Scientist: The target is a DUF3846 domain-containing protein from Gemmiger.

Target sequence: MNQNEEIRVLYVQPGKYPEEIKIPNTLETFQKYVCGSIESVRLDRDAYIICNDEGKLLPLPPNRLYGPTDFFAGPFLICGDGGEDLISLTDSQITKLQNMRKNITHP

Starting binder sequence: MLERLRDLERRVRESGGGDLSPYVAEARRIAAEIGREFGKRDQHNVNYWLERVEDKEDVEAAIRNAILIVRMRTQ

Computed backbone of the complex, before any changes:
């Protein structure tokens, strides 16, 4: 990506409350926060989870459940859906998603 | 496959919202191609949402999800 502008996202670490951070909207930054290669998983109509695509193969701690049979391993990010790119979460999104504590519920 | 997805999204956006099943079927075929090229997990992530669409906006969001997956794998 050619952009250095920062986006507001949620940083979800194992066992920790989701933290609002501002990070550069770059592949390198996303890989840094998830500790490896990235995968995108749609959360709802307006947001994505960016997580480690090898998370279950690496020695990363379990983080949050994803539906009844799956889970995310290691830290992940929640980002806004800008169409073909990721964007900042809105204040409303951040408030809603920070109240999510244990499980990510499929819509 | 990006151009097919972009065209499909446009056609859904421009539709009157009637029968969405042909669009979902086309999206599922592209998801199968995604699975062959990038792996079953990417196909699953696209199909999961396609199986749960209720309206036009849901179908559009599922297609945008596929677009993002393809862009991330090819960038």
């Amino acid at each position: 990506m050619n952009q250095n502008e920062e986006i507001r996202v949620l940083y979800v670490q194992p066992g920790k409350y989701p933290e609002e951070i501002k990070i550069p909207n770059t592949l390198e930054t996303f890989q840094k926060y998830v500790c490896g290669s990235i995968e995108s998983v749609r959360l709802d109509r307006d947001a994505y989870i960016i997580c480690n695509d090898e998370g279950k193969l690496l020695p990363l701690p379990p983080n949050r459940l994803y539906g009844p049979t799956d889970f995310f391993a290691g830290p992940f990010l929640i980002c806004g859906d800008g169409g073909e790119d990721l964007i900042s979460l809105t204040d409303s999104q951040i408030t809603k998603l920070q109240n999510m504590r244990k499980n990510i519920t499929h819509p | 496959m990006l151009e097919r997805l972009r065209d499909l999204e446009r056609r859904v956006r421009e539709s009157g919202g009637g029968d969405l099943s042909p669009y979902v079927a086309e999206a599922r075929r592209i998801a199968a191609e995604i699975g062959r090229e990038f792996g079953k997990r990417d196909q699953h992530n696209v199909n999961y949402w396609l199986e749960r669409v209720e309206d036009k906006e849901d179908v559009e969001a599922a297609i945008r999800n596929a677009i993002l997956i393809v862009r991330m794998r090819t960038q």

All structures and binding effects discussed here are predicted by computation, not measured in a laboratory.

What does E57Q+R64A do to the binder?

Colleague: It ranks worse than the starting design, which remains our template. Both positions are in helix 4. E57 only grazes target R45, but R64 forms a salt bridge with target D81 and lies against G83. Losing that bridge may outweigh relieving the repulsion from target R42, though the variant has no reliable pose to confirm this.

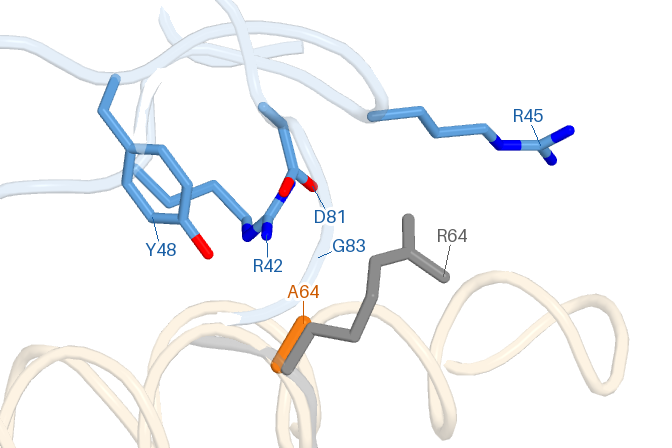
R64A is overlaid on the earlier pose near target R42, D81 and G83, with the old side chain gray, the new one orange and target residues blue. The close-ups each come from a single predicted structure, whose polar contacts are dashed; the discussion ignores those that don't recur across predictions.

Scientist: What about R41L+R71K+M72S?

Colleague: That scores below the template. R41 in helix 3 pairs with target E39, while in helix 4, R71 hydrogen-bonds to the target's E84 backbone and M72 rests on its I38 and S40. The variant's placement is uncertain, so lost charge pairing and lost packing are both possible causes.

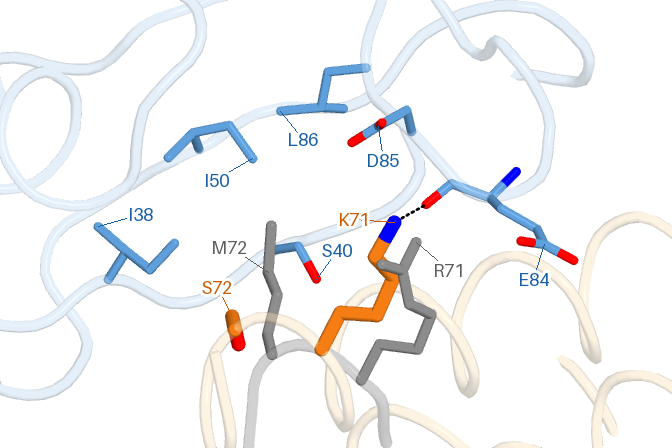
M72S and R71K are shown with target I38, S40, E84 and D85.

Scientist: And N45K+A61D+I69Q?

Colleague: Predicted affinity decreases. N45 in helix 3 hydrogen-bonds to target E39. In helix 4, A61's backbone bonds to target R42, and I69 brushes target S40. Aspartate may fit poorly so close to the target, but the new contacts are unresolved.

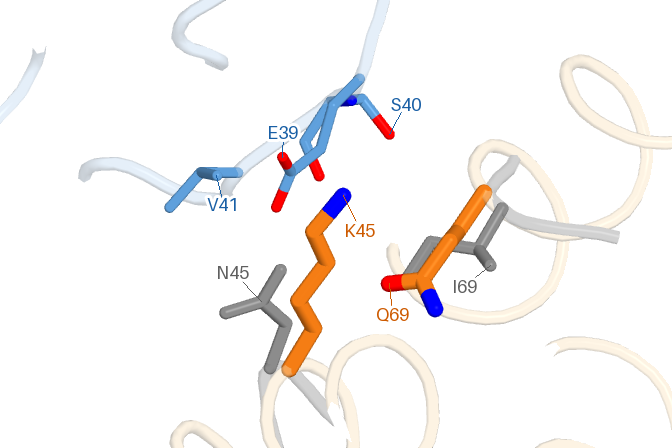
N45K and I69Q are overlaid on the earlier pose beside target E39, S40 and V41.

Scientist: How does N65P+M72I fare?

Colleague: It is computed to be unfavorable, with no dependable pose. In the template, N65 lies against target R42 and Y48, and M72 against target I38 and S40. Proline lacks the backbone hydrogen a helix needs and may distort helix 4, although this pair cannot separate the two mutations.

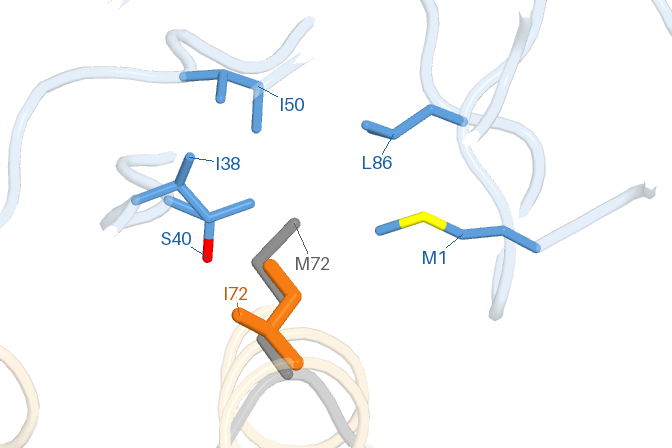
M72I is shown among target I38, S40, I50 and L86.

Scientist: What happens with P22S?

Colleague: It ranks better and becomes the template. Neither residue at this helix 2 position keeps contact with the target. Elsewhere, binder N45 gains a hydrogen bond to the target's S40 backbone and R64 settles against target D81, while N65 and M72 lose some packing. The effect is presumably indirect.

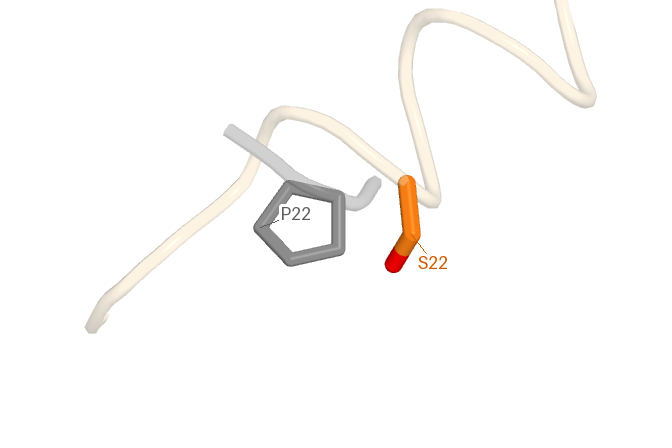
P22S is shown with no target residue close enough to draw.

Scientist: What about A61V+R71E?

Colleague: Predicted affinity decreases sharply. A61 sits against target R42, where branched valine may be crowded. R71 touches target E84 and now forms a salt bridge with D85, so glutamate would put a negative charge beside that acidic loop. Both explanations are inferences, since the variant cannot be placed reliably.

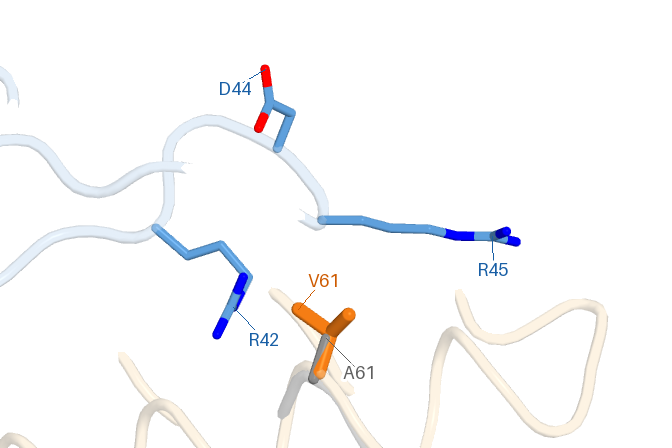
A61V is overlaid on the earlier pose near target R42, D44 and R45.

Scientist: And R41Y+I67M?

Colleague: It scores below the template. Tyrosine gives up R41's salt bridge to target E39 and its hydrogen bond to the target's D53 backbone, and only skims target K56 through P59. Binder N45 also loses its bond to E39. M67 in helix 4 meets target E84 as isoleucine does, making position 41 the likelier cause.

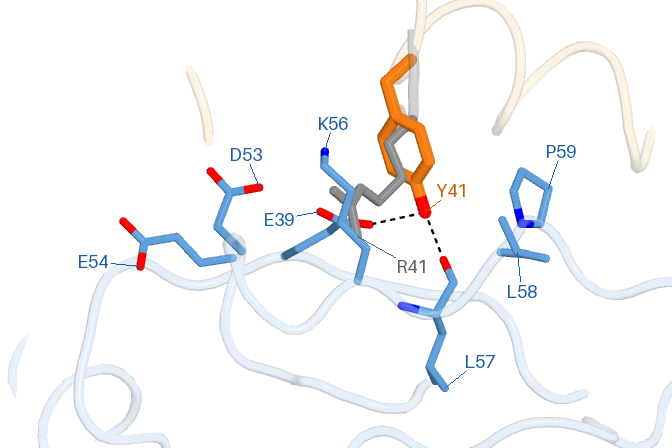
R41Y is shown with target E39, D53 and K56 through P59.

Scientist: What does M72F do?

Colleague: It is expected to hurt. Methionine here touches target I38 and L86, whereas phenylalanine touches I38, S40 and I50. Neighboring binder R73 loses its hydrogen bond to the target's I38 backbone, suggesting that the rigid ring disturbs the local fit.

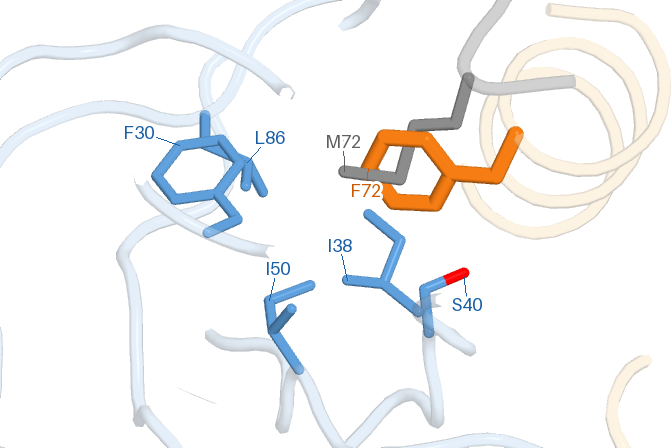
M72F is shown among target I38, S40, I50 and L86.

Scientist: How about H44K+N65H?

Colleague: It ranks far better, and both mutations enter the template. Position 44 in helix 3 has no lasting target contact before or after. H65 keeps asparagine's contacts with target Y48, adds packing along target S40, V41 and R42, and hydrogen-bonds to both the side chain and backbone of S40. A flat, polar ring seems well suited to that strand and probably drives the gain, though K44 may contribute.

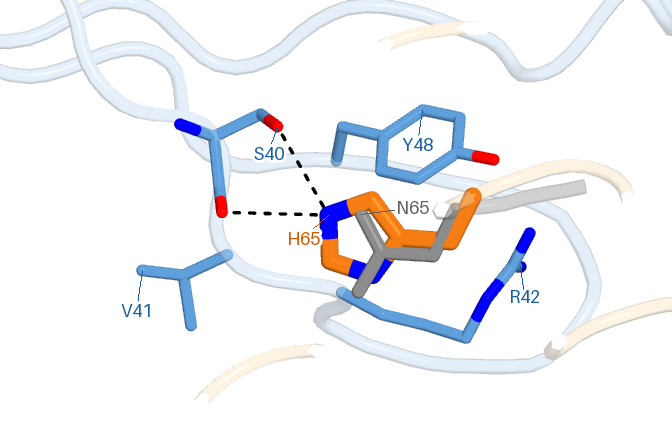
N65H is shown against target S40, V41, R42 and Y48.

Scientist: And I69L+R71M+M72Q?

Colleague: That scores far below the template, and its pose is uncertain. I69 hardly reaches target S40. Methionine, however, cannot keep R71's salt bridge to target D85, and glutamine brings a polar amide to where M72 meets target F30 and I38. Either could be costly.

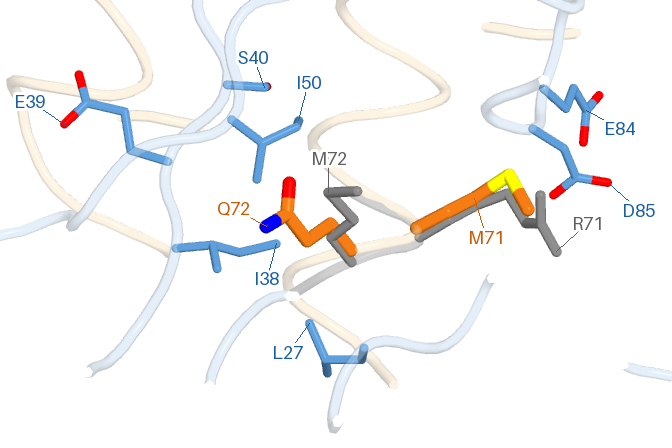
M72Q and R71M are overlaid on the earlier pose near target I38, E84 and D85.

Scientist: What about M72I alone?

Colleague: Predicted affinity increases, and I72 joins the template. Isoleucine keeps the contact with target I38 and drops the one with F30, so the contacts don't explain the gain. Perhaps a compact, less flexible hydrophobic side chain fits more easily. This also casts suspicion on proline in N65P+M72I, although the template differs.

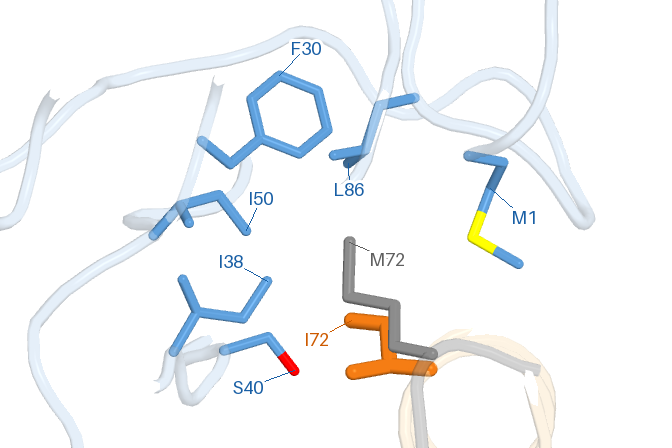
M72I is shown with target F30, I38, S40 and I50.

Scientist: How does R41K+R64K+H65N compare?

Colleague: It ranks far worse. K41 preserves the salt bridge to target E39, but K64 loses the one to target D81. N65 still touches target R42 and Y48, yet lacks histidine's contacts with S40 and V41. Binder N45 and R73 lose hydrogen bonds too. The changes at 64 and 65 look most responsible, but neither is isolated.

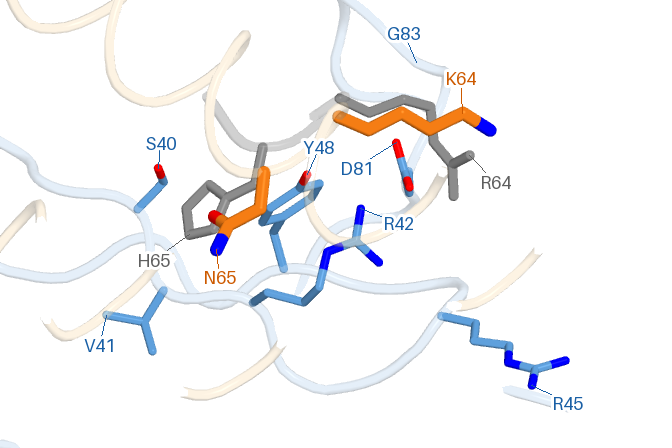
H65N and R64K are shown with target S40, V41, Y48 and D81.

Scientist: What about R28Y+A32E+V46I?

Colleague: It is computed to be favorable, so all three carry forward. Positions 28 and 32 lie in helix 2 and position 46 in helix 3, and none holds a target contact before or after. They may affect the binder's own fold, but the interface offers no explanation.

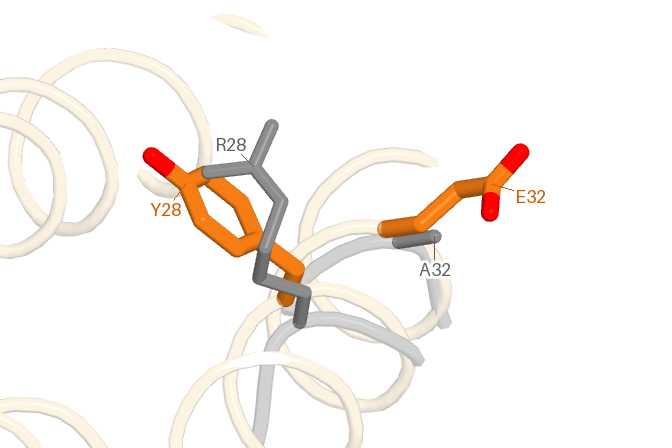
R28Y and A32E are shown with no target residue within drawing range.

Scientist: And N45W?

Colleague: It scores about level with the template, which keeps N45. Tryptophan retains the hydrogen bond to target E39 and spreads over E39, V41 and Y66, but gives up the bond to the target's S40 backbone. The changes may offset each other.

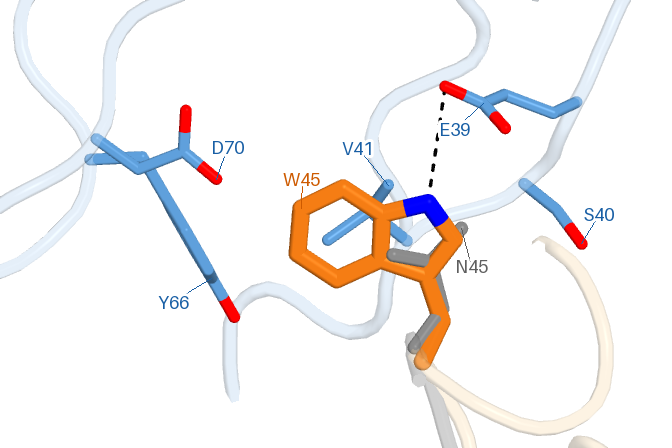
N45W is shown beside target E39, S40, V41 and Y66.

Scientist: What does D58I do?

Colleague: Predicted affinity is essentially unchanged, so D58 stays. This helix 4 position trades a salt bridge with target R45 for packing against it. Binder E54 picks up a bridge to the same arginine, which may compensate.

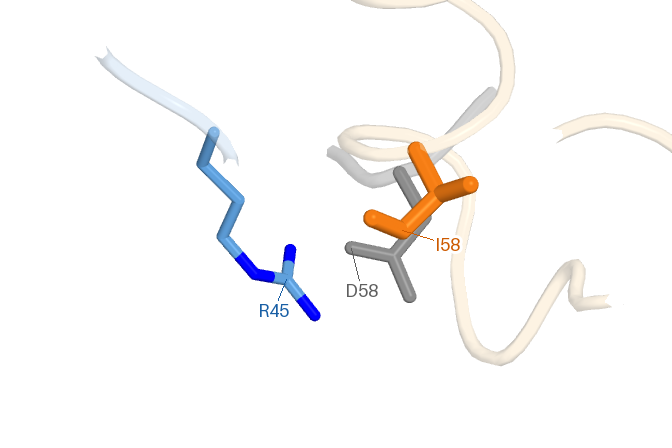
D58I is shown next to target R45.

Scientist: How about R6W?

Colleague: It ranks about the same, and the template keeps R6. From helix 1, arginine leans on target E84 and forms a salt bridge with it. Tryptophan keeps the packing and substitutes a hydrogen bond, while binder R71 gains a bridge to E84, possibly covering the loss.

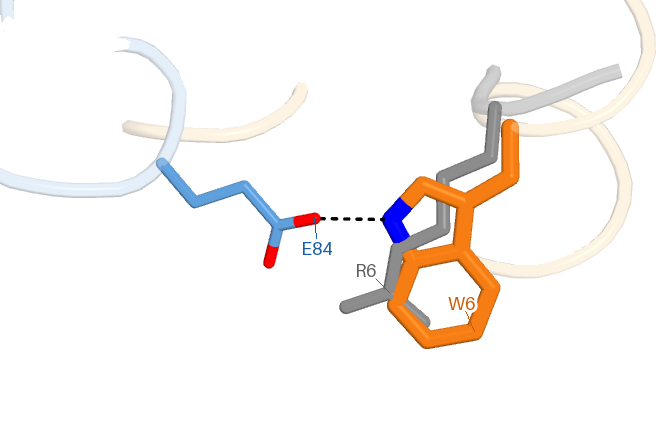
R6W is shown next to target E84.

Scientist: Which design is best overall?

Colleague: The one carrying P22S+R28Y+A32E+H44K+V46I+N65H+M72I. It ranks far better than the start, and its interface is predicted with confidence.

Final sequence: MLERLRDLERRVRESGGGDLSSYVAEAYRIAEEIGREFGKRDQKNINYWLERVEDKEDVEAAIRHAILIVRIRTQ

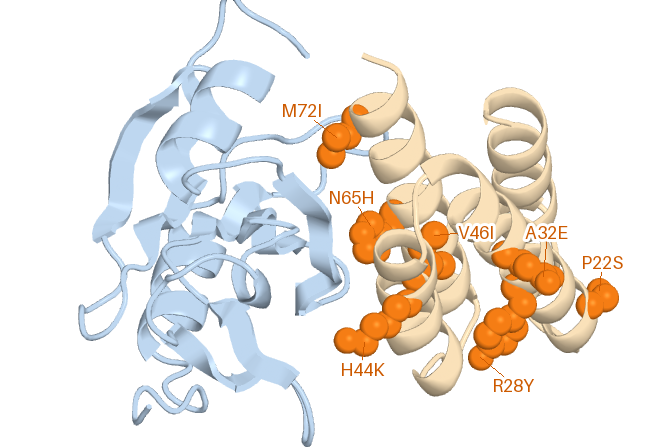
The final complex is shown with the target pale blue, the binder pale orange and side chains that differ from the start as orange spheres.

Scientist: What does this target want from a binder?

Colleague: The predictions favor helix 4 lying along the target's I38 to R42 strand, with histidine at 65 to bond with target S40, compact hydrophobic isoleucine at 72 against target I38, and probably a small residue at 61. Binder W49 and L68 add packing, though no variant tests them. Around this core, they favor positive side chains facing the target's acids: R41 at E39, R64 at D81 and R71 near E84 and D85. Much of that evidence comes from combined mutations.

Positions 6, 45 and 58 each tolerate a hydrophobic replacement, and mutations away from the interface can be expected to help. The predictions disfavor phenylalanine at 72 and, less certainly, polar residues there, proline at 65, and removing or reversing the positive charges at 41, 64 and 71.